# Reading a nanobody interface on a DUF4031 protein

The surface this nanobody covers combines a helical face, where basic and hydrophobic side chains mingle, with a neighbouring strand and loop. It belongs to the target, a DUF4031 domain-containing protein from Gammaproteobacteria. Every structure and binding effect described here is computed, and none is measured.

Target sequence: MPVYVDNEEIPYRRMKICHMLADTEEELNAMADKIGVARRWHQFPGTVKSHYDICLTKRAHAVRLGAKEIDRHELVALIKSRREAIIQAANAADQCEVGTYPLEEL

Starting nanobody: QVQLQESGGGLVQAGGSLRLSCAASGSISSFYAMGWYRQAPGKQREFVAISYDGSTLYAGSVKGRFTISRDNAKNTVYLQMNSLEPEDTAVYYCNVESFSRDYWGQGTQVTVSA

Folding the sequences together gives this model.
Amino acid sequence: MPVYVDNEEIPYRRMKICHMLADTEEELNAMADKIGVARRWHQFPGTVKSHYDICLTKRAHAVRLGAKEIDRHELVALIKSRREAIIQAANAADQCEVGTYPLEEL
Amino acid sequence: QVQLQESGGGLVQAGGSLRLSCAASGSISSFYAMGWYRQAPGKQREFVAISYDGSTLYAGSVKGRFTISRDNAKNTVYLQMNSLEPEDTAVYYCNVESFSRDYWGQGTQVTVSA
Repeated sequence: MPVYVDNEEIPYRRMKICHMLADTEEELNAMADKIGVARRWHQFPGTVKSHYDICLTKRAHAVRLGAKEIDRHELVALIKSRREAIIQAANAADQCEVGTYPLEEL
Repeated sequence: QVQLQESGGGLVQAGGSLRLSCAASGSISSFYAMGWYRQAPGKQREFVAISYDGSTLYAGSVKGRFTISRDNAKNTVYLQMNSLEPEDTAVYYCNVESFSRDYWGQGTQVTVSA
């Protein structure tokens, strides 16, 4: 279950928050459910930077459930990898049939 | 806040070249990528190229013809557009990505005549 949490400590009210990502939207939402984070904390759903803002207590819970701790460089690499997959999928569709080409952009 | 200033657009004949520039100012430490998107009349905005620290990605339609580069000392991203085709005609937008929000330039018109 490849879910990731970064090491940011961004002040928000009386909390500190970080970012939680996953390889798929399904895995991301499943972990949010397990740790009790509501959908309103889901940022940029359906895009390359889809993630949840979570507090440090929820971060610790996710880690206990198997989430991988990553740094900022690893987080950016994940976003790049997601974008690259979208580009590759668009190129493969062009090889099969000439139809609509547009990449859905963020 | 981040402010973006684009330049370098214009009218060019097919087969020609243009170089776009986009300078970023403000709270630049919060972003992780700078890139270019474009929008032709009646179409959705589409990805063109993006520069991360140490790597780049291109849309298939521009790969091999366009080159994105970045000057970190000036917080400026460039798009060198070679072998331009009429289908490249669009408003080109500079984009800066951060986790909290995206920032967009005002757009610069590129028109490629046959």

Residues are numbered sequentially along each chain, without an antibody numbering scheme. At the start, the binder's CDR2 loop lies along target Lys80, Arg83, Glu84 and Ile87, CDR1 meets Val76 and Ile79, and CDR3 reaches His19 and Lys49. Every swap is in the binder, and each mutant is compared with the parent sequence, meaning the best design up to that point.

## The helical face

Leu57Lys: keep or toss, binding-wise?

Prediction: Toss; binding worsens sharply. Leu57 in CDR2 rests against target Lys80, Arg83, Glu84 and Ile87, but the lysine mutant has no reliable modelled pose. Although Glu84 offers a partner, a positive charge probably sits badly so close to Lys80 and Arg83.

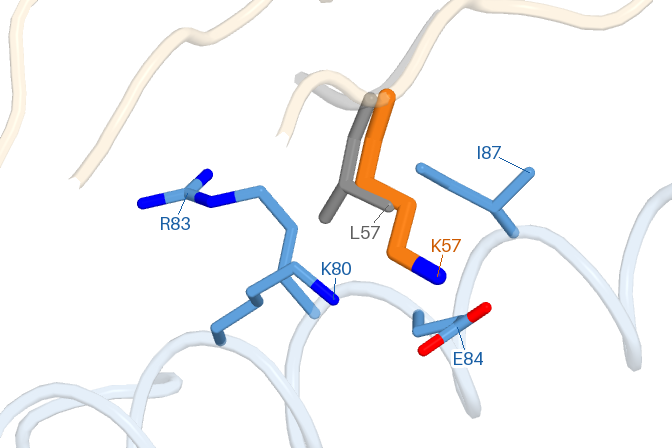
Leu57Lys laid onto the parent's pose by target Lys80, Arg83, Glu84 and Ile87, with the old side chain gray, the new one orange and target residues blue. In every panel, a dashed line is a polar contact in that particular model; a bond that most other predictions lack is treated as absent in the text.

Are Phe31Trp and Tyr52Gln together expected to increase affinity for the target?

Prediction: No; little change is expected, and the parent stays. In CDR1, Phe31 only grazes target Arg72, whereas tryptophan leans on Arg72 and Val76. In CDR2, Gln52 keeps the tyrosine's contact with target Lys80 and hydrogen bond to Arg83 but gives up Val76. The pose shifts: binder Asp53 and Ser55 form hydrogen bonds with Lys80, while binder Tyr32 leaves Val76 and Ile79. Gains and losses may cancel.

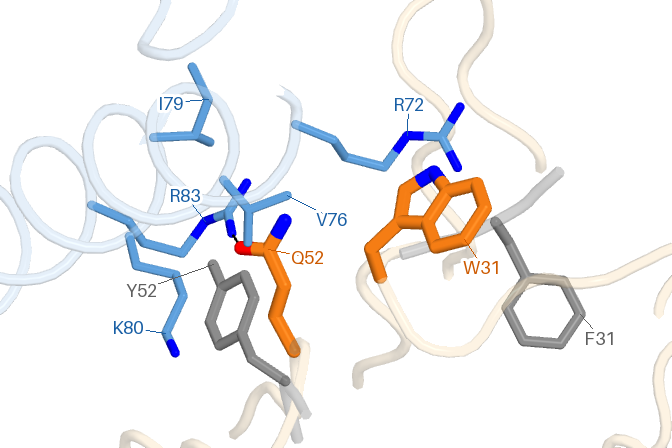
Phe31Trp and Tyr52Gln with target Arg72, Val76, Ile79, Lys80 and Arg83.

What is your best estimate: does Leu57His strengthen, weaken or preserve binding?

Prediction: Weakens it greatly, by this estimate, so leucine stays. No dependable pose remains to replace leucine's fit along the target helix. Histidine is usually neutral, so charge is an unlikely explanation this time; its rigid ring may fit poorly between target Lys80 and Ile87.

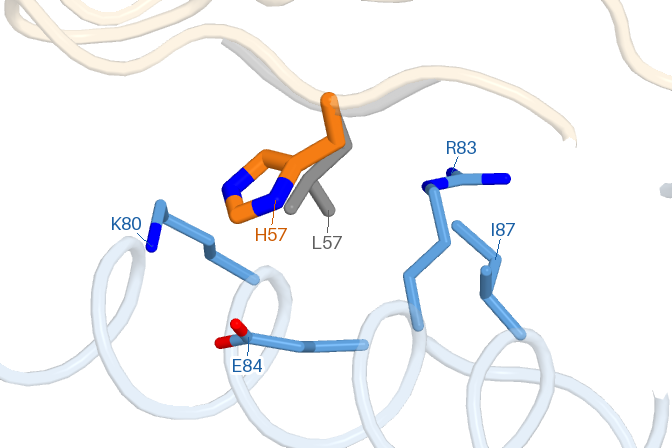
Leu57His laid onto the parent's pose by target Lys80, Arg83, Glu84 and Ile87.

Would Phe31Tyr with Tyr58Leu disrupt binding?

Prediction: No, binding looks undisturbed, and neither swap is adopted. Position 31 skims target Arg72 before and after, as position 58 in CDR2 skims Ile87. Binder Phe99 adds a contact with target Val76, to no evident benefit. Both swapped side chains seem too peripheral for these changes to matter.

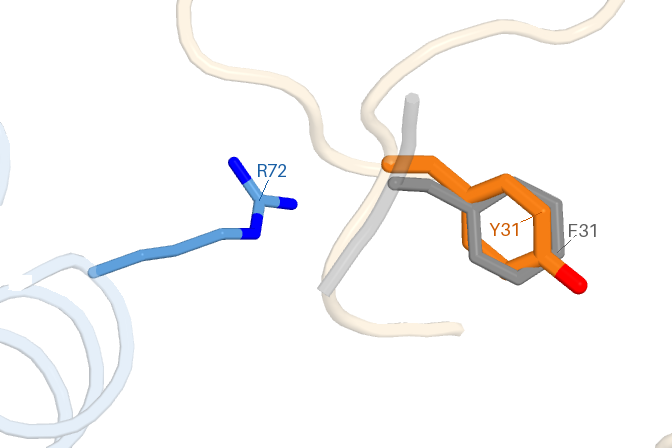
Phe31Tyr beside target Arg72.

## The Lys49 loop and the Lys80 helix

Arg101Asp: keep or toss, binding-wise?

Prediction: Either; binding is essentially unaffected, so the parent stands. Arg101 in CDR3 brushes target Phe44 and Lys49. Aspartate might look like a natural partner for that lysine, but the hydrogen bond it gains involves backbone, and no salt bridge appears.

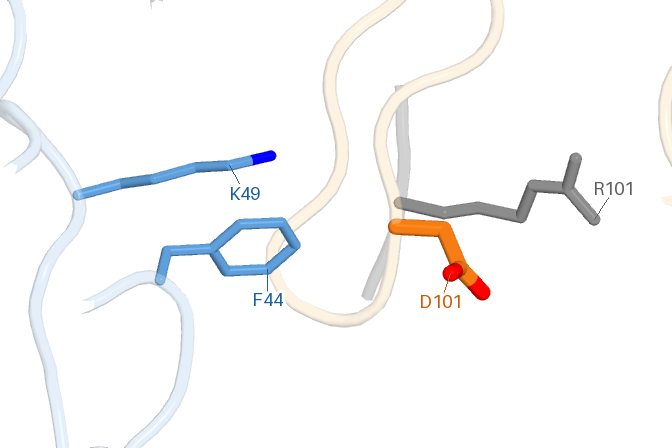
Arg101Asp with target Phe44 and Lys49.

Is the pair Tyr32Ile and Leu57Gln expected to raise affinity?

Prediction: Yes, an increase is expected, and this mutant becomes the parent sequence. Gln57 still lies against target Lys80, Arg83 and Ile87, and adds hydrogen bonds to Glu84 and the Lys80 backbone. In CDR1, Tyr32 covered target Val76 and Ile79, whereas Ile32 meets Lys49, as binder Glu97 now does too. Glutamine is neutral and flexible, which may let it fit where lysine and histidine did not. Since the swaps arrive together, neither can claim the gain alone.

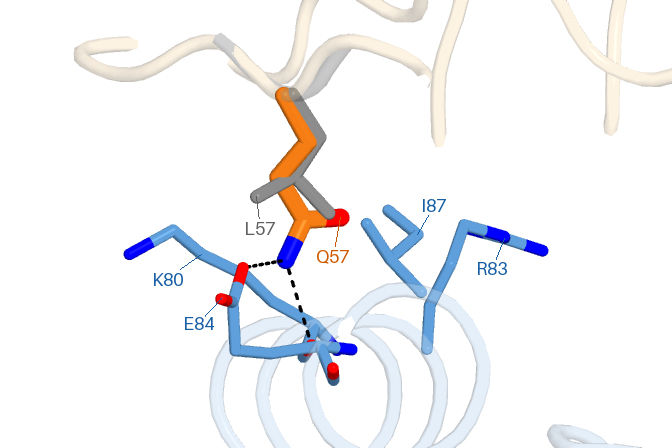
Leu57Gln with target Lys80, Arg83, Glu84 and Ile87.

Would you estimate that Ser100Leu strengthens, weakens or preserves binding?

Prediction: Weakens it severely, by this estimate, and the swap is dropped. Ser100 in CDR3 makes only a glancing contact with target Phe44, yet with leucine the complex cannot be placed with confidence. Target His19, His51 and Asp53 lie nearby, and a branched hydrocarbon may cover their polar groups without offering hydrogen bonds.

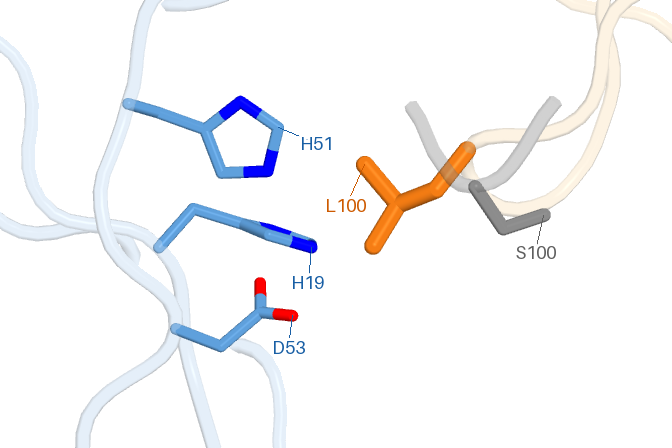
Ser100Leu laid onto the parent's pose by target His19, His51 and Asp53.

Would Ser30Glu with Glu97Leu disrupt binding?

Prediction: Yes, binding is badly disrupted, and both swaps are discarded. In the parent, Ser30 in CDR1 has a backbone hydrogen bond with target Arg72, while Glu97 in CDR3 touches Lys49 and forms a salt bridge with Arg83. The mutant yields no trustworthy pose. Leucine cannot supply that bridge, which is a plausible cause, though Glu30 may contribute.

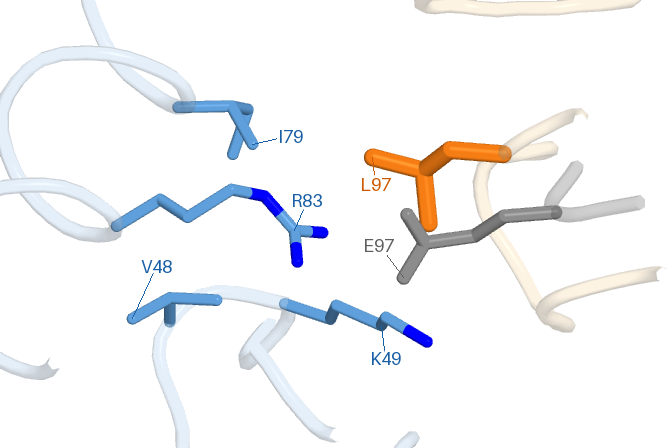
Glu97Leu with target Val48, Lys49, Ile79 and Arg83.

Ser55Arg: keep or toss, binding-wise?

Prediction: Toss; binding becomes far worse. The small Ser55 of CDR2 sits against target Lys80, and with arginine the model finds no convincing arrangement. A long, positive side chain probably crowds or repels the lysine.

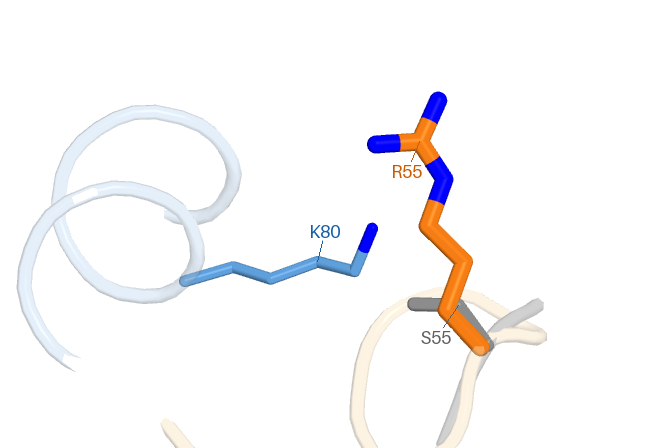
Ser55Arg laid onto the parent's pose by target Lys80.

## CDR3 around target His19

Is Phe99Ile expected to increase the binder's affinity for the target?

Prediction: Yes, an increase is expected, and Ile99 joins the parent sequence. Phe99 contacts target His19, Leu21, His51, Leu75 and Ile79; isoleucine retains only His19, His51 and Leu75. Elsewhere, binder Ser30 gains a hydrogen bond to target Glu8, while binder Ser55 and Gln57 lose their packing with Lys80 and Arg83, respectively. The contacts do not readily explain the gain; perhaps the smaller side chain lets the loop settle more comfortably.

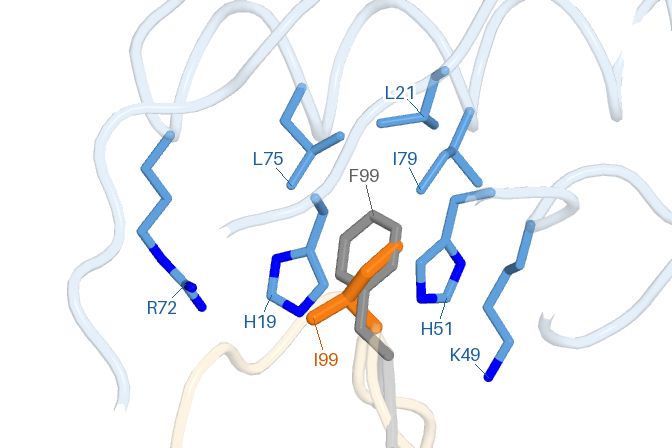
Phe99Ile with target His19, Leu21, Lys49, His51, Arg72, Leu75 and Ile79.

By your best estimate, does Ile99Leu strengthen, weaken or preserve binding?

Prediction: Preserves it, by this estimate, and isoleucine stays. Leucine touches the same target residues: His19, His51 and Leu75. The two side chains are isomers, which suggests that size and hydrophobicity matter more here than the branch point.

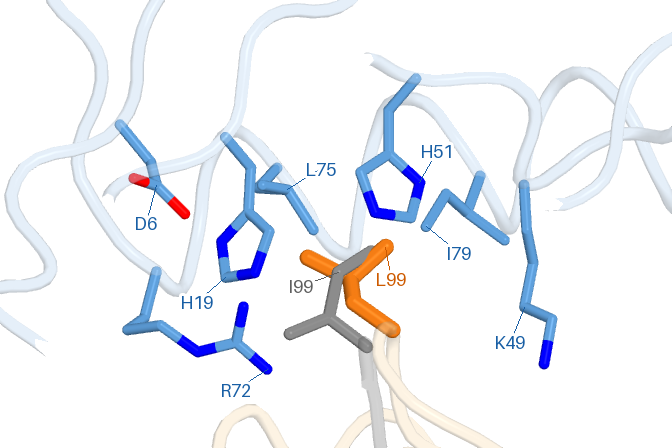
Ile99Leu with target Asp6, His19, Lys49, His51, Arg72, Leu75 and Ile79.

Would Ser100Arg disrupt binding to the target?

Prediction: No, it enhances binding, and Arg100 is carried forward. Serine scarcely reaches target His19 and Phe44. Arginine extends along Ile10 and His19, hydrogen-bonds to His19 and forms a salt bridge with target Asp53. Unlike the leucine tried earlier, it pairs a hydrocarbon stem with a charged tip, which appears to suit this mixed patch.

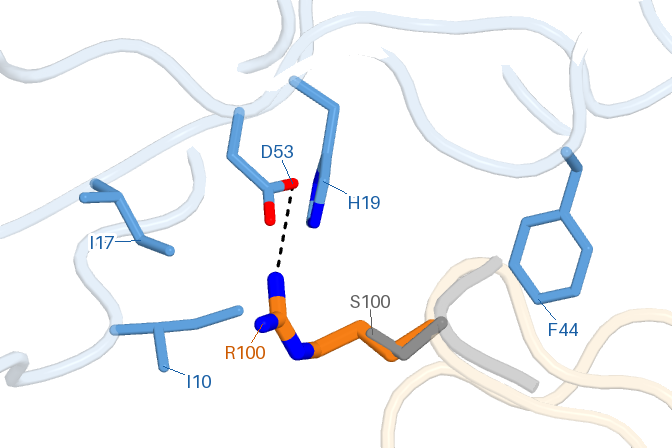
Ser100Arg with target Ile10, Ile17, His19, Phe44 and Asp53.

Ser98Gly: keep or toss, binding-wise?

Prediction: Either; binding hardly changes, and serine is retained. This CDR3 position bonds to target Lys49 through the backbone, which glycine can do equally well. Binder Gln57 loses its hydrogen bond to target Glu84 without a clear cost, so that bond may be dispensable.

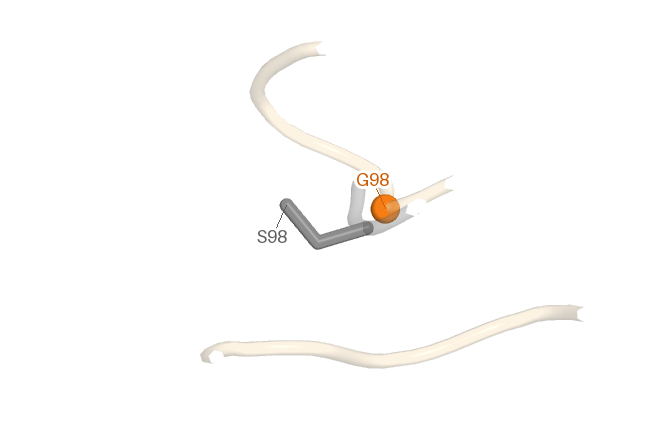
Ser98Gly, with no target residue close enough to be drawn.

Should Glu97Asn combined with Asp102Lys be expected to increase affinity?

Prediction: No; a steep decrease is expected, so the parent is kept. Glu97 forms a salt bridge with target Arg83, and Asp102, also in CDR3, forms one with Lys49. The mutant removes both acids, puts a positive charge near Lys49 and lacks a credible pose. Lost charge pairing is the likely reason, but the share of each swap is unknown.

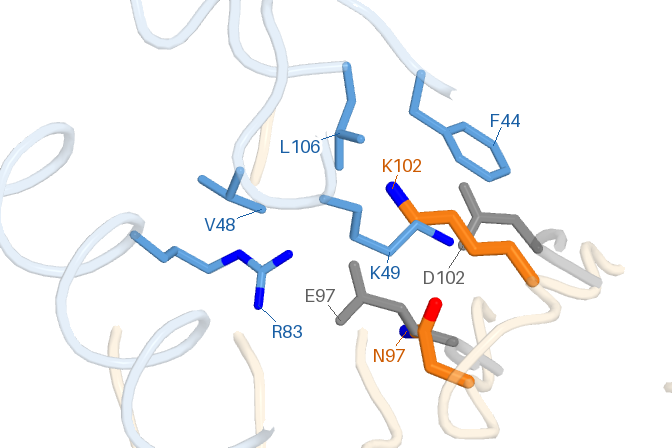
Glu97Asn and Asp102Lys laid onto the parent's pose by target Phe44, Val48, Lys49, Arg83 and Leu106.

## Around target Glu8, Arg72 and Lys80

What would you estimate for Ser30Asn: stronger, weaker or preserved binding?

Prediction: Preserved, by this estimate, and the parent is unchanged. Ser30 hydrogen-bonds to target Glu8, while asparagine only hovers near Glu8, Ile10 and Arg72. That bond seems to contribute little, as is common for bonds at the edge of an interface, where water competes.

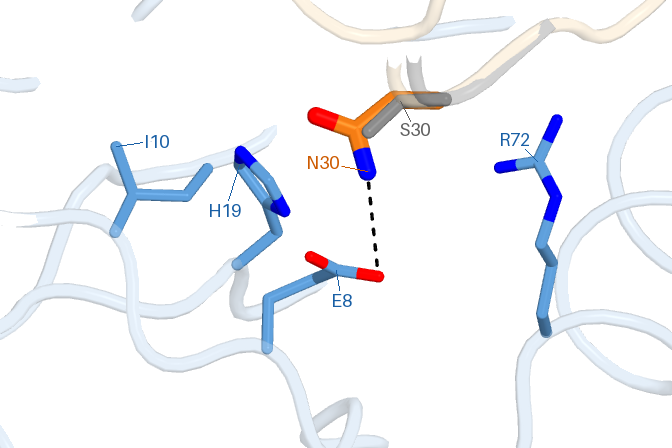
Ser30Asn with target Glu8, Ile10, His19 and Arg72.

Would Tyr52Trp disrupt binding?

Prediction: Yes, binding is severely disrupted, and tyrosine stays. Tyr52 lies against target Lys80 and hydrogen-bonds to Arg83; tryptophan leaves the pose unresolved. Glutamine kept both interactions in the earlier double mutant, so an aromatic ring seems optional. The indole may be too bulky, and it lacks an oxygen to accept arginine's hydrogen bond.

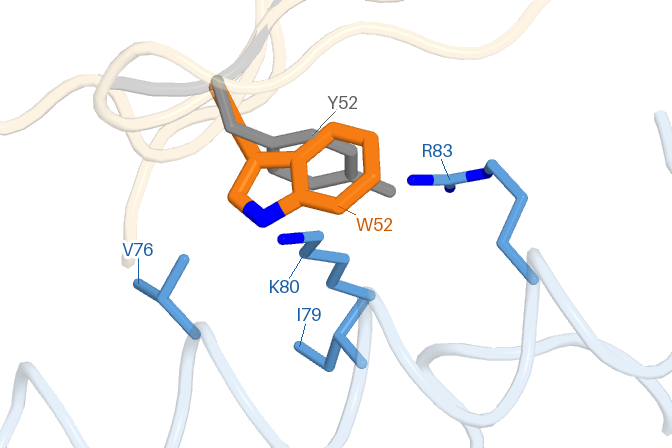
Tyr52Trp laid onto the parent's pose by target Val76, Ile79, Lys80 and Arg83.

Phe31Arg: keep or toss, binding-wise?

Prediction: Toss; binding worsens greatly. Phe31 has a backbone hydrogen bond with target Arg72. Arginine could in principle keep it, yet no secure pose emerges. Tryptophan and tyrosine were tolerated here in double mutants, so repulsion from Arg72 or loss of the ring is a likelier cause than size.

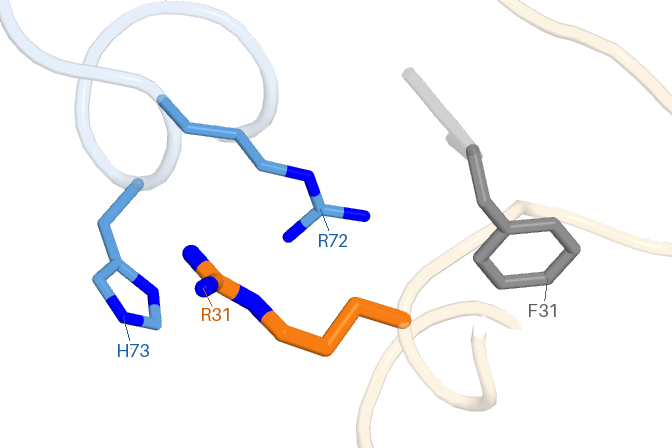
Phe31Arg laid onto the parent's pose by target Arg72 and His73.

Is Arg100Tyr expected to increase affinity for the target?

Prediction: No; a large decrease is expected, and arginine remains. Tyrosine still contacts target Ile10 and His19 and finds a hydrogen bond to Glu8, but it forfeits the hydrogen bond to His19 and the salt bridge with target Asp53. Together with the leucine result, this suggests that filling the space is not enough without arginine's polar, charged tip.

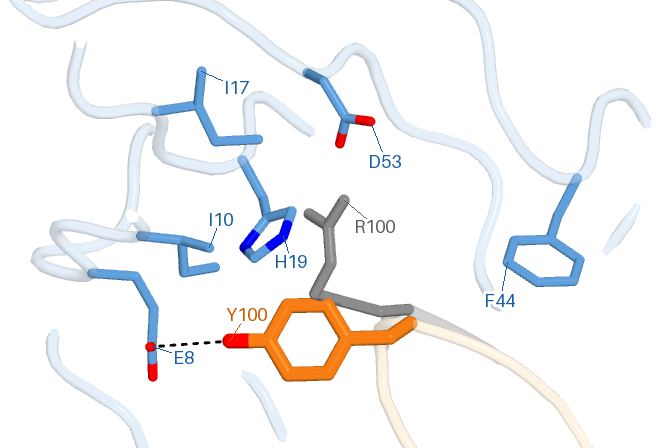
Arg100Tyr with target Glu8, Ile10, Ile17, His19, Phe44 and Asp53.

## The whole interface

The best design carries Tyr32Ile, Leu57Gln, Phe99Ile and Ser100Arg. It is predicted to bind far better than the starting nanobody, and its interface is modelled with confidence.

Final nanobody: QVQLQESGGGLVQAGGSLRLSCAASGSISSFIAMGWYRQAPGKQREFVAISYDGSTQYAGSVKGRFTISRDNAKNTVYLQMNSLEPEDTAVYYCNVESIRRDYWGQGTQVTVSA

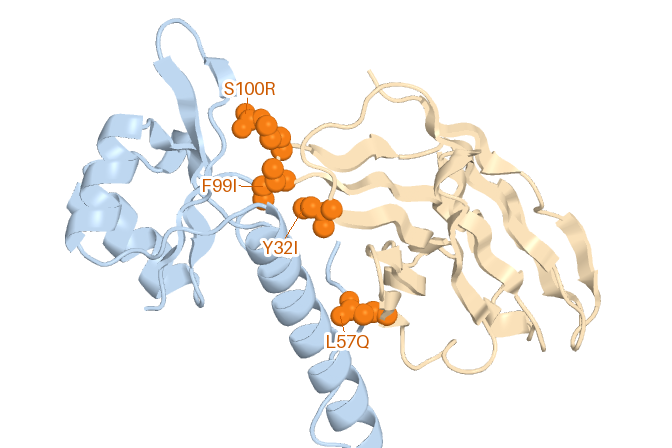
The final complex, with the target pale blue, the binder pale orange and the side chains that differ from the start as orange spheres.

The predictions favor a binder that matches this target's charges locally. In CDR3, that means acids at 97 and 102 facing target Arg83 and Lys49, although these were only changed in double mutants, and arginine at 100 reaching target His19 and Asp53. Position 99 does best with a medium-sized aliphatic side chain, isoleucine or leucine, against target His19, His51 and Leu75.

Along the helical face, the predictions favor a hydrogen-bond acceptor such as tyrosine or glutamine at binder position 52 for target Arg83, and a small serine at 55 beside Lys80. They also favor Gln57 together with Ile32, which in the final model lies on target Val76 and Ile79. Binder positions 30, 58, 98 and 101 look more forgiving, at least of Asn, Leu, Gly and Asp, respectively.

The changes to avoid, by these predictions, are positive side chains at binder positions 31, 55 and 57, near the target's Arg72, Lys80 and Arg83; tryptophan at 52 or histidine at 57; leucine or tyrosine at 100; and removal of the acids at 97 and 102.